Biochemist: How does a small binder grip a site where greasy isoleucine and leucine side chains lie among serines, asparagines and lysines? It has to cover the hydrocarbon without stranding the polar groups. Our target is an HDIG domain-containing protein from Halanaerobium.

Target sequence: MNLKDFIINALSSKKPSLYFKNNEDVGKEIFPELYKLKAVPESEDYHYHDNTFDHVMMVVDEVAKKTNKLNIRYAALMHDIGKVETKEEILPHHYEHEKKGVDKLYKIASDKLSDQSIDSAAVVIRYHMMIKNWNELRPGTIVDMFNAIYDSPLSMEEFLIIIRADNLKKKNQEKNIPHEEISRIYNDYVKEIKQKNIEDRNKQSLFIANKK

Starting minibinder: MKKLTEEERKKALKKLFEEMKEYGFIHPSLTKMENVVIFLAPPDEETEELLEYIREQKKEHPEEDKKLQEMEEEEQ

Structure prediction before any mutation:
Amino acid sequence: MNLKDFIINALSSKKPSLYFKNNEDVGKEIFPELYKLKAVPESEDYHYHDNTFDHVMMVVDEVAKKTNKLNIRYAALMHDIGKVETKEEILPHHYEHEKKGVDKLYKIASDKLSDQSIDSAAVVIRYHMMIKNWNELRPGTIVDMFNAIYDSPLSMEEFLIIIRADNLKKKNQEKNIPHEEISRIYNDYVKEIKQKNIEDRNKQSLFIANKK
Amino acid sequence: MKKLTEEERKKALKKLFEEMKEYGFIHPSLTKMENVVIFLAPPDEETEELLEYIREQKKEHPEEDKKLQEMEEEEQ
């Protein structure tokens, strides 16, 4: 069984975490990056699960309840793949994991998966931590994120399926990411800016500043 | 731009059905085949034609497709 077939079988199952756990001996050989996450402790944002592998398994299972689309389930699977390289002292913790996650994604998936699947996972990896700080984001940062999501294969609603799952059970601390507000502002941004072909970055940022 | 005939569309779908057996699916649903095509296939005209045909077949046979999806879940 090759990596592609393994991922398809796992993500197509009713409960993907069971497939990954029941096939761990094979999985460690063909998809070592995923199983190495077992040795990665979770940060304090995530004390409900002791390690990143168990967190990722929960996220994939929750996303699978909401969609049968493999590219979305794959994006959930890969969202924390950059954490396989812990204890880097050069960059801020979350930025390093996001950048390294995109690099890992391309190394694993290039020439094996569609551009839709790769680009869906890439946008989630890049922005899943940033959106959790929504209330503190500057308008220009929001514009960059919104443009990236707009250009990606994911709708904002599909992106937020993964974000909501990722934020499940930070124990009592679902930081209450304002999903409805984000969706509403994004939809307005698409309608008034993107669909009208307004490319001026200052006009884009001013629009977001006035809406937030 | 080359539009596929009905015979060519049927042939492409049959080919995909046989490829799904390589992934371990004996009688894959149209929904599962659509999801696999999106997951693996490059965005070209032939792929878009196949996806369009799959979607048309799903509309014509929605109960059968749903039944196959349920059987697939029970086998896992």

Structural biologist: Every structure and effect here is computed, with no experimental confirmation. The binder's F39, in helix 2, nestles among target I7, I8, L70, Y74, L113 and S117, while its backbone hydrogen-bonds to S114 and S117. Binder Y23, F25 and L40 also cover target I8, and binder N35 hydrogen-bonds to target N68.

Biochemist: Does N35T with F39Q and L40Y improve affinity?

Structural biologist: No, predicted affinity drops sharply, and the variant has no reliable placement. Threonine shortens the side chain that reaches target N68, glutamine brings an amide into hydrophobic surroundings, and tyrosine adds bulk by K4 and I8. Any could be responsible.

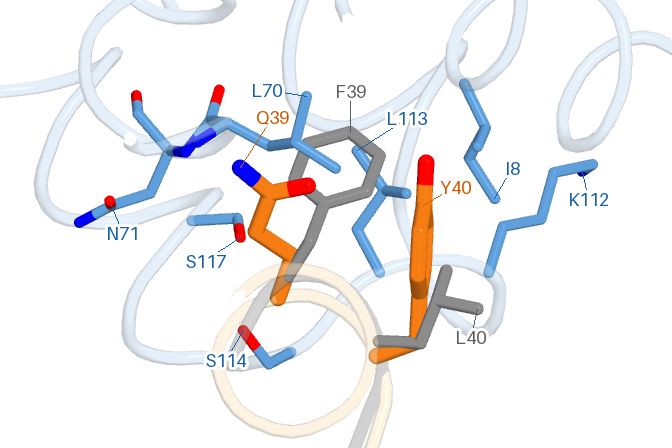
F39Q and L40Y on the starting pose near target I8 and L70, with old side chains gray, new ones orange and target residues blue. Throughout, dashed lines are the polar contacts of just the one model drawn; the text counts only contacts that most of the models share.

Biochemist: What happens if we go with A41D?

Structural biologist: Predicted binding hardly changes. Both side chains at this loop position merely graze target S114. Binder F39 picks up target N71, without evident benefit.

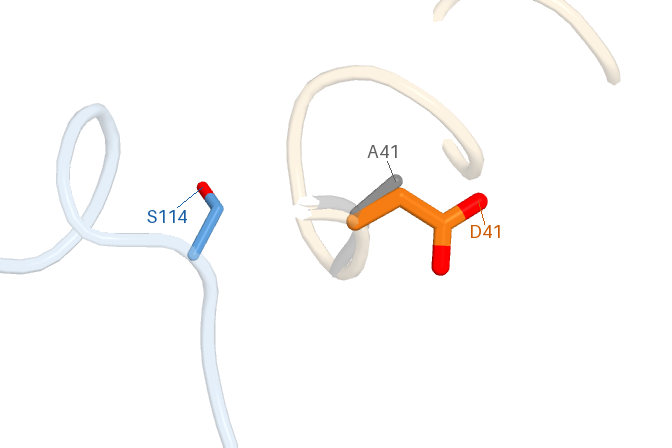
A41D beside target S114.

Biochemist: Could P43Q boost binding?

Structural biologist: Yes, it likely does. The loop proline has no consistent partner, whereas glutamine rests against target Q116, plausibly helped by its longer reach. F39 again gains N71, but that brought no advantage with A41D. This becomes the current lead.

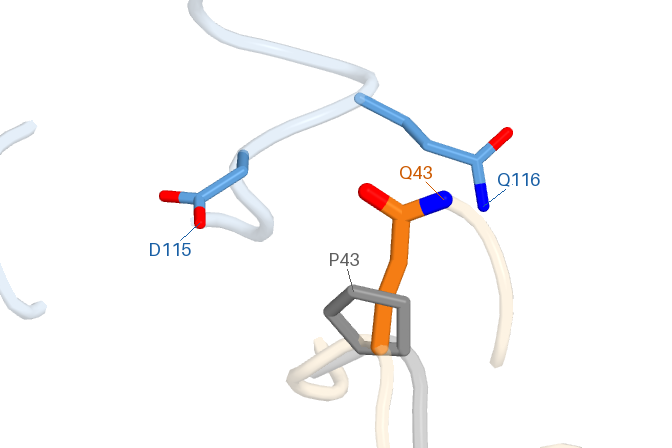
P43Q with target D115 and Q116.

Biochemist: How would you rate I38A?

Structural biologist: Very harmful, most likely. This helix 2 position keeps its backbone hydrogen bond to target S114, so the contacts don't explain the loss. Isoleucine's bulk may support the local structure.

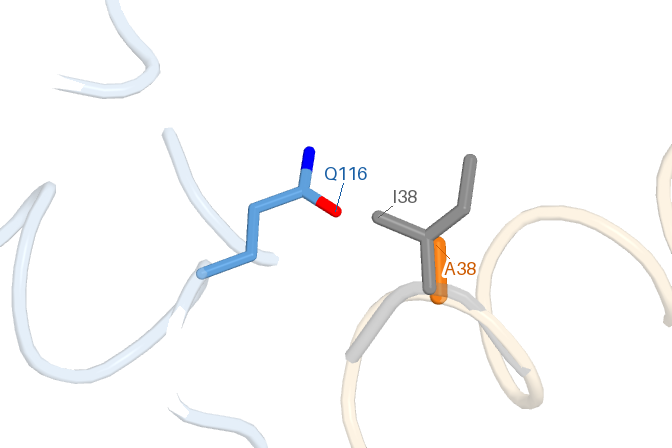
I38A near target Q116.

Biochemist: What consequence does Q76I have?

Structural biologist: Essentially none is predicted. The binder's last residue trades contact with target S13 for L18, a natural partner for isoleucine, but gains nothing overall.

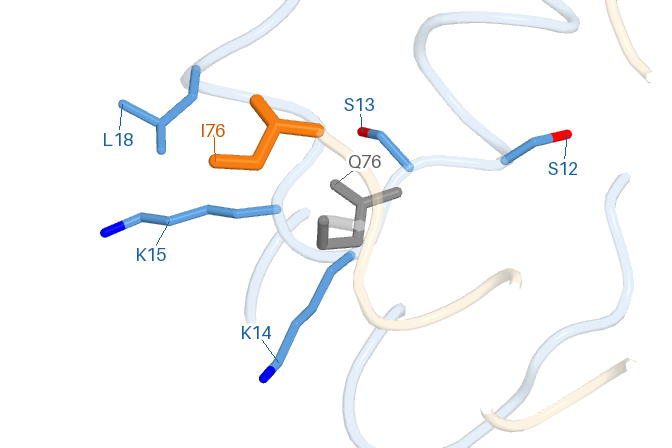
Q76I with target S13, L18 and their neighbors.

Biochemist: Does A41L improve affinity?

Structural biologist: No, computed affinity is steady. Like alanine, leucine only brushes target S114, so the added hydrocarbon seems to find little to cover.

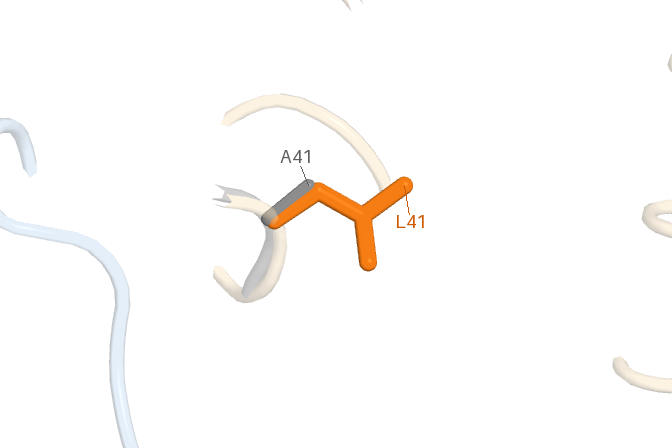
A41L, with no target residue close enough to draw.

Biochemist: What happens with I38H?

Structural biologist: Predicted binding gets much weaker, although histidine keeps the backbone bond to target S114 and adds packing against N71 and Q116. Perhaps burying its polar ring costs more than those contacts return.

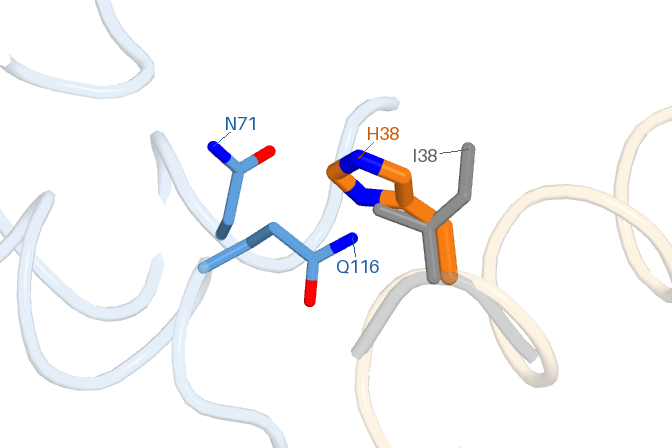
I38H with target N71 and Q116.

Biochemist: Could F39Y strengthen binding?

Structural biologist: No, it likely reduces binding greatly, and the model cannot settle on a pose. Tyrosine adds only a hydroxyl, so I infer that the pocket lined by target I7, I8 and L70 lacks room or a partner for it.

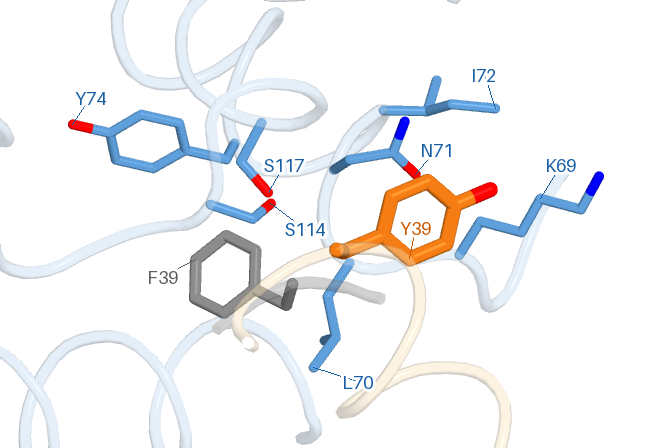
F39Y placed on the lead's pose, near target L70, Y74 and S117.

Biochemist: Rate N35Q, A41D and Q43R together.

Structural biologist: Most likely very damaging. Q35 loses asparagine's hydrogen bonds to target N68 and only skims K69 and L70. R43 scarcely reaches Q116, and D41 still grazes S114. Binder Y23 also loses its bond to target N9, and F39 its contact with N71. A41D was neutral earlier, so I suspect the other mutations.

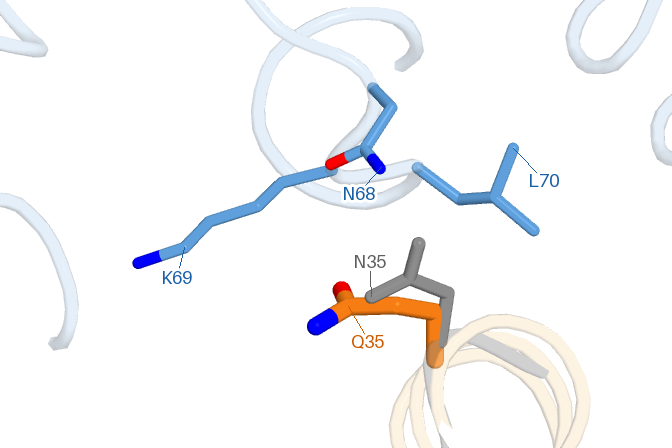
N35Q with target N68, K69 and L70.

Biochemist: What follows from combining F39I, L40T and Q76N?

Structural biologist: Binding is predicted to be far weaker, with no dependable pose. The ring leaves the pocket, a smaller, polar threonine replaces leucine against target K4 and I8, and the side chain by S13 shortens. Their effects can't be separated here.

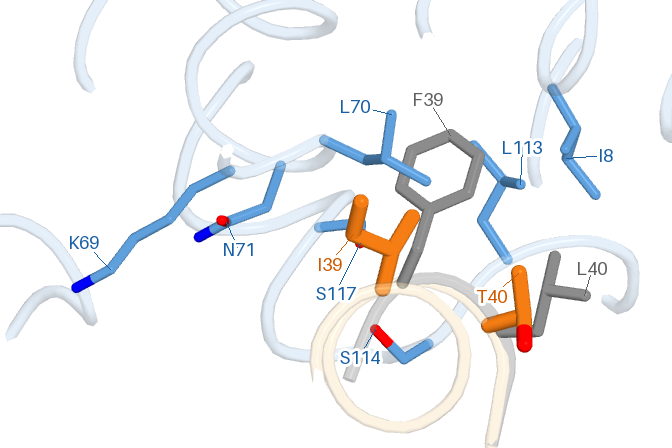
F39I and L40T overlaid on the lead's pose, near target I8, L70 and L113.

Biochemist: Does Y23F with K32P and F39A improve affinity?

Structural biologist: No, modelled affinity falls steeply and the placement is uncertain. Alanine would leave the pocket largely empty, proline could distort helix 2 near target S12, and position 23 loses its hydroxyl near D5. Each is a possible cause.

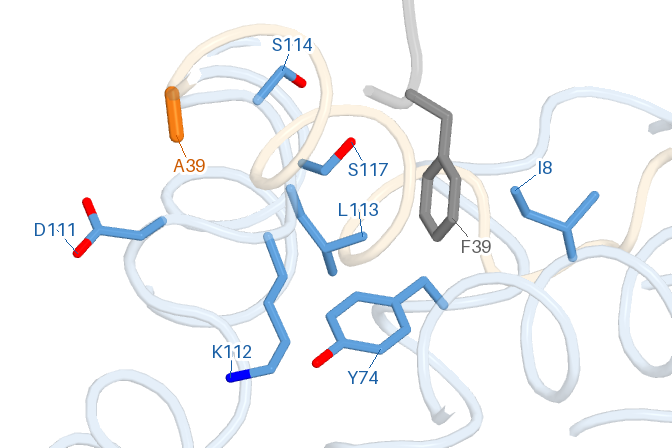
F39A on the lead's pose, with target I8, Y74 and L113.

Biochemist: What if we go with N35V alone?

Structural biologist: Expected binding gets much weaker, and no convincing complex emerges. Valine might still cover target L70, but it cannot replace the amide's hydrogen bonds to N68, including the one to its backbone. Those bonds probably help position helix 2.

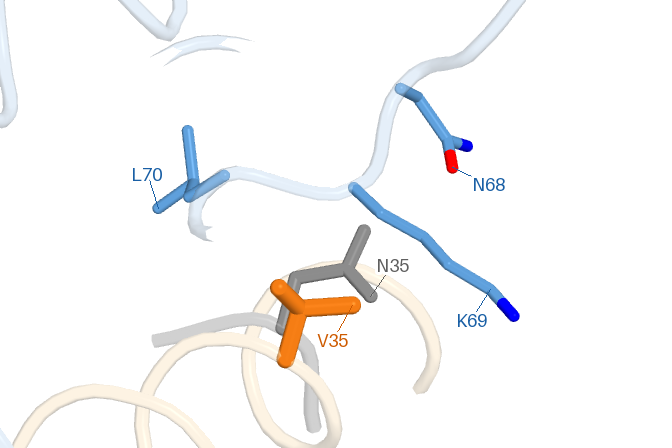
N35V set on the lead's pose beside target N68, K69 and L70.

Biochemist: Could A41Y boost binding?

Structural biologist: Yes, it likely does, and this variant becomes the current lead, keeping Q43. Tyrosine only grazes target S114, just as alanine does, so the contacts leave the gain unexplained.

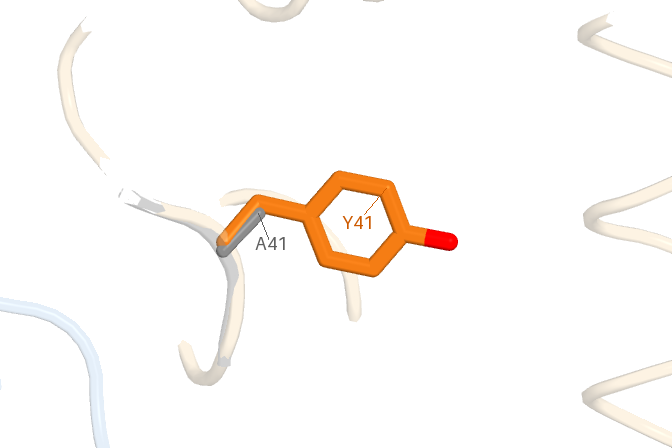
A41Y, with no target residue within drawing range.

Biochemist: How do you rate T31K, V36G and F39L together?

Structural biologist: Strongly harmful, most likely, with no trustworthy pose. T31 and V36 only brush target N68 and L70, respectively, but glycine could loosen helix 2, and leucine lacks the pocket ring's flat face. I can't apportion the loss.

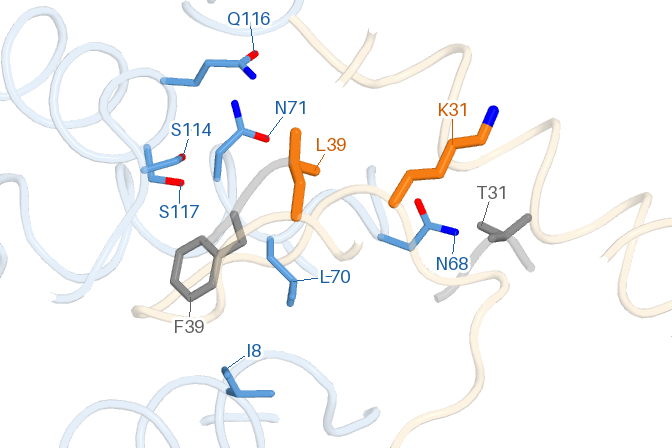
F39L and T31K on the lead's pose, near target I8, N68 and L70.

Biochemist: What consequence does Y23R have?

Structural biologist: Predicted binding becomes far weaker, and the docking is unresolved. Tyrosine in helix 1 lies against target D5 and I8, with a backbone bond to N9. Arginine could in principle pair with D5, but apparently cannot stand in for that packing.

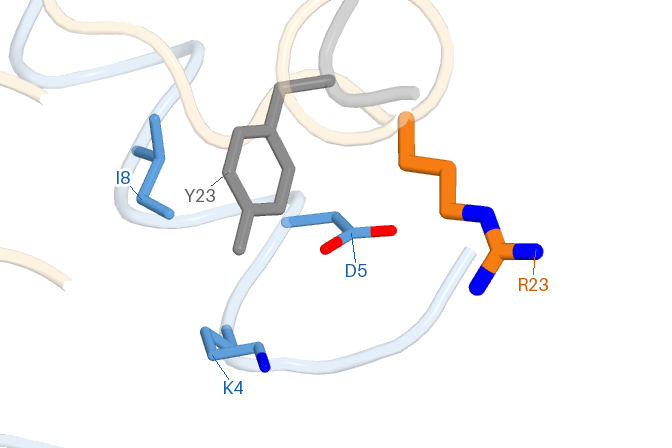
Y23R overlaid on the lead's pose by target K4, D5 and I8.

Biochemist: Does F39I by itself improve affinity?

Structural biologist: No, predicted affinity plunges, again without a credible pose. Hydrophobicity alone seems insufficient: short, branched isoleucine probably cannot fill the space among target I8, Y74 and L113 as the ring does.

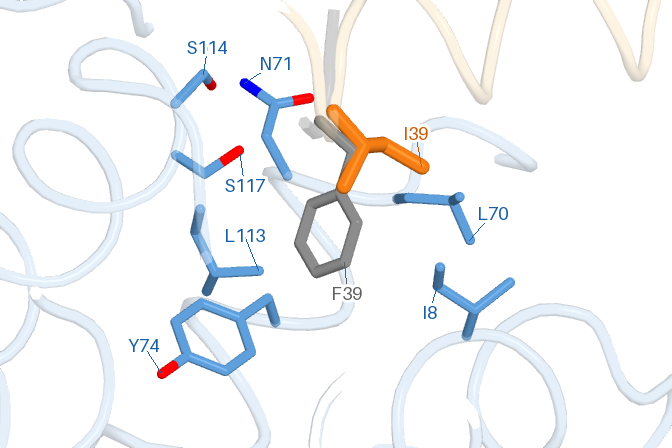
F39I on the lead's pose among target I8, L70, Y74 and L113.

Biochemist: What happens with K32M, I38F and Y41R?

Structural biologist: Predicted binding improves, making this the current lead. M32 packs against target S12, which lysine hardly reaches. F38 lies against N71 and Q116 and keeps the S114 bond, and the backbones of both F38 and R41 now hydrogen-bond to Q116. Phenylalanine may suit this spot better than histidine because it buries no polar ring atoms, but no mutation here can be credited individually.

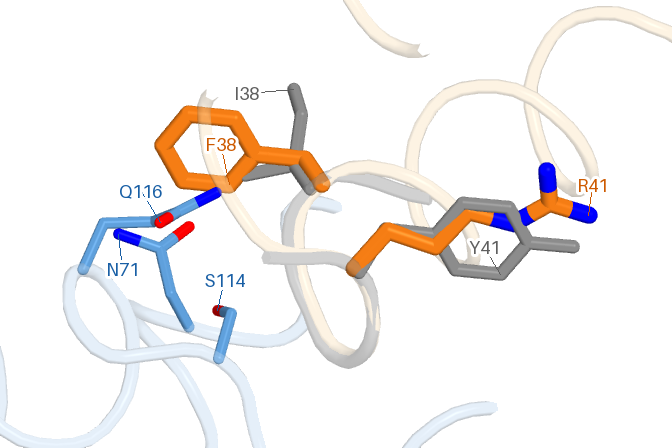
I38F and Y41R with target N71, S114 and Q116.

Biochemist: Could Y23F, N35M and F38E boost binding?

Structural biologist: No, they likely reduce it severely. F23 keeps the bond to target N9 but loses packing on D5 and I8. M35 touches S12, N68 and L70 without asparagine's hydrogen bonds, and E38 gives up N71, S114 and Q116 to graze K69. Binder Q43 gains a hydrogen bond to Q116, but R41 loses its own, M32 leaves S12, and F39 loses its backbone-to-backbone bond with S114. The blame may well be shared.

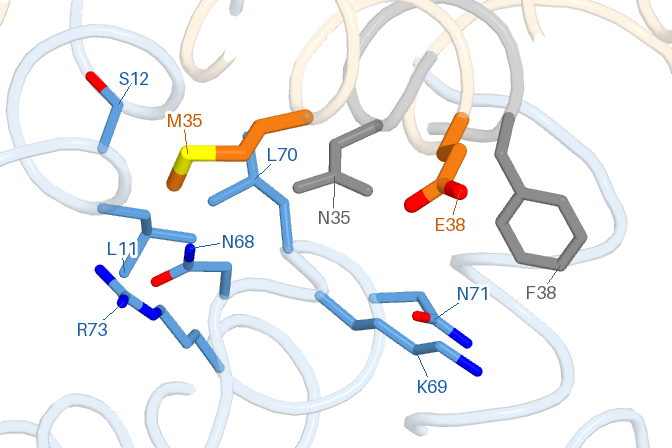
N35M and F38E near target S12, N68, K69 and L70.

Biochemist: Which design comes out best?

Structural biologist: The one carrying K32M, I38F, A41R and P43Q. Its modelled interface is confident, and its predicted binding is far better than at the start.

Final sequence: MKKLTEEERKKALKKLFEEMKEYGFIHPSLTMMENVVFFLRPQDEETEELLEYIREQKKEHPEEDKKLQEMEEEEQ

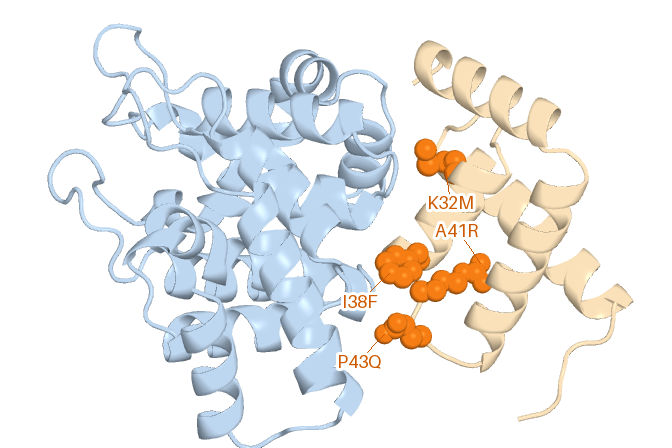
The final complex, with the target pale blue, the binder pale orange and side chains changed from the start as orange spheres.

Biochemist: So what does this target want from a binder?

Structural biologist: The predictions favor phenylalanine at binder position 39, filling the hydrophobic pocket while its backbone bonds to target S114 and S117. They favor tyrosine at 23 against target D5 and I8, and asparagine at 35 for hydrogen bonding to N68. Binder F25 and L40 also cover I8, though neither is tested alone.

Around that core, they favor glutamine at 43 reaching target Q116, and a large nonpolar side chain at 38, with F38 supported only alongside M32 and R41. Position 41 accepts varied chemistry, and 76 tolerates isoleucine. Avoid tyrosine or isoleucine at 39, alanine or histidine at 38, arginine at 23, and giving up the asparagine at 35.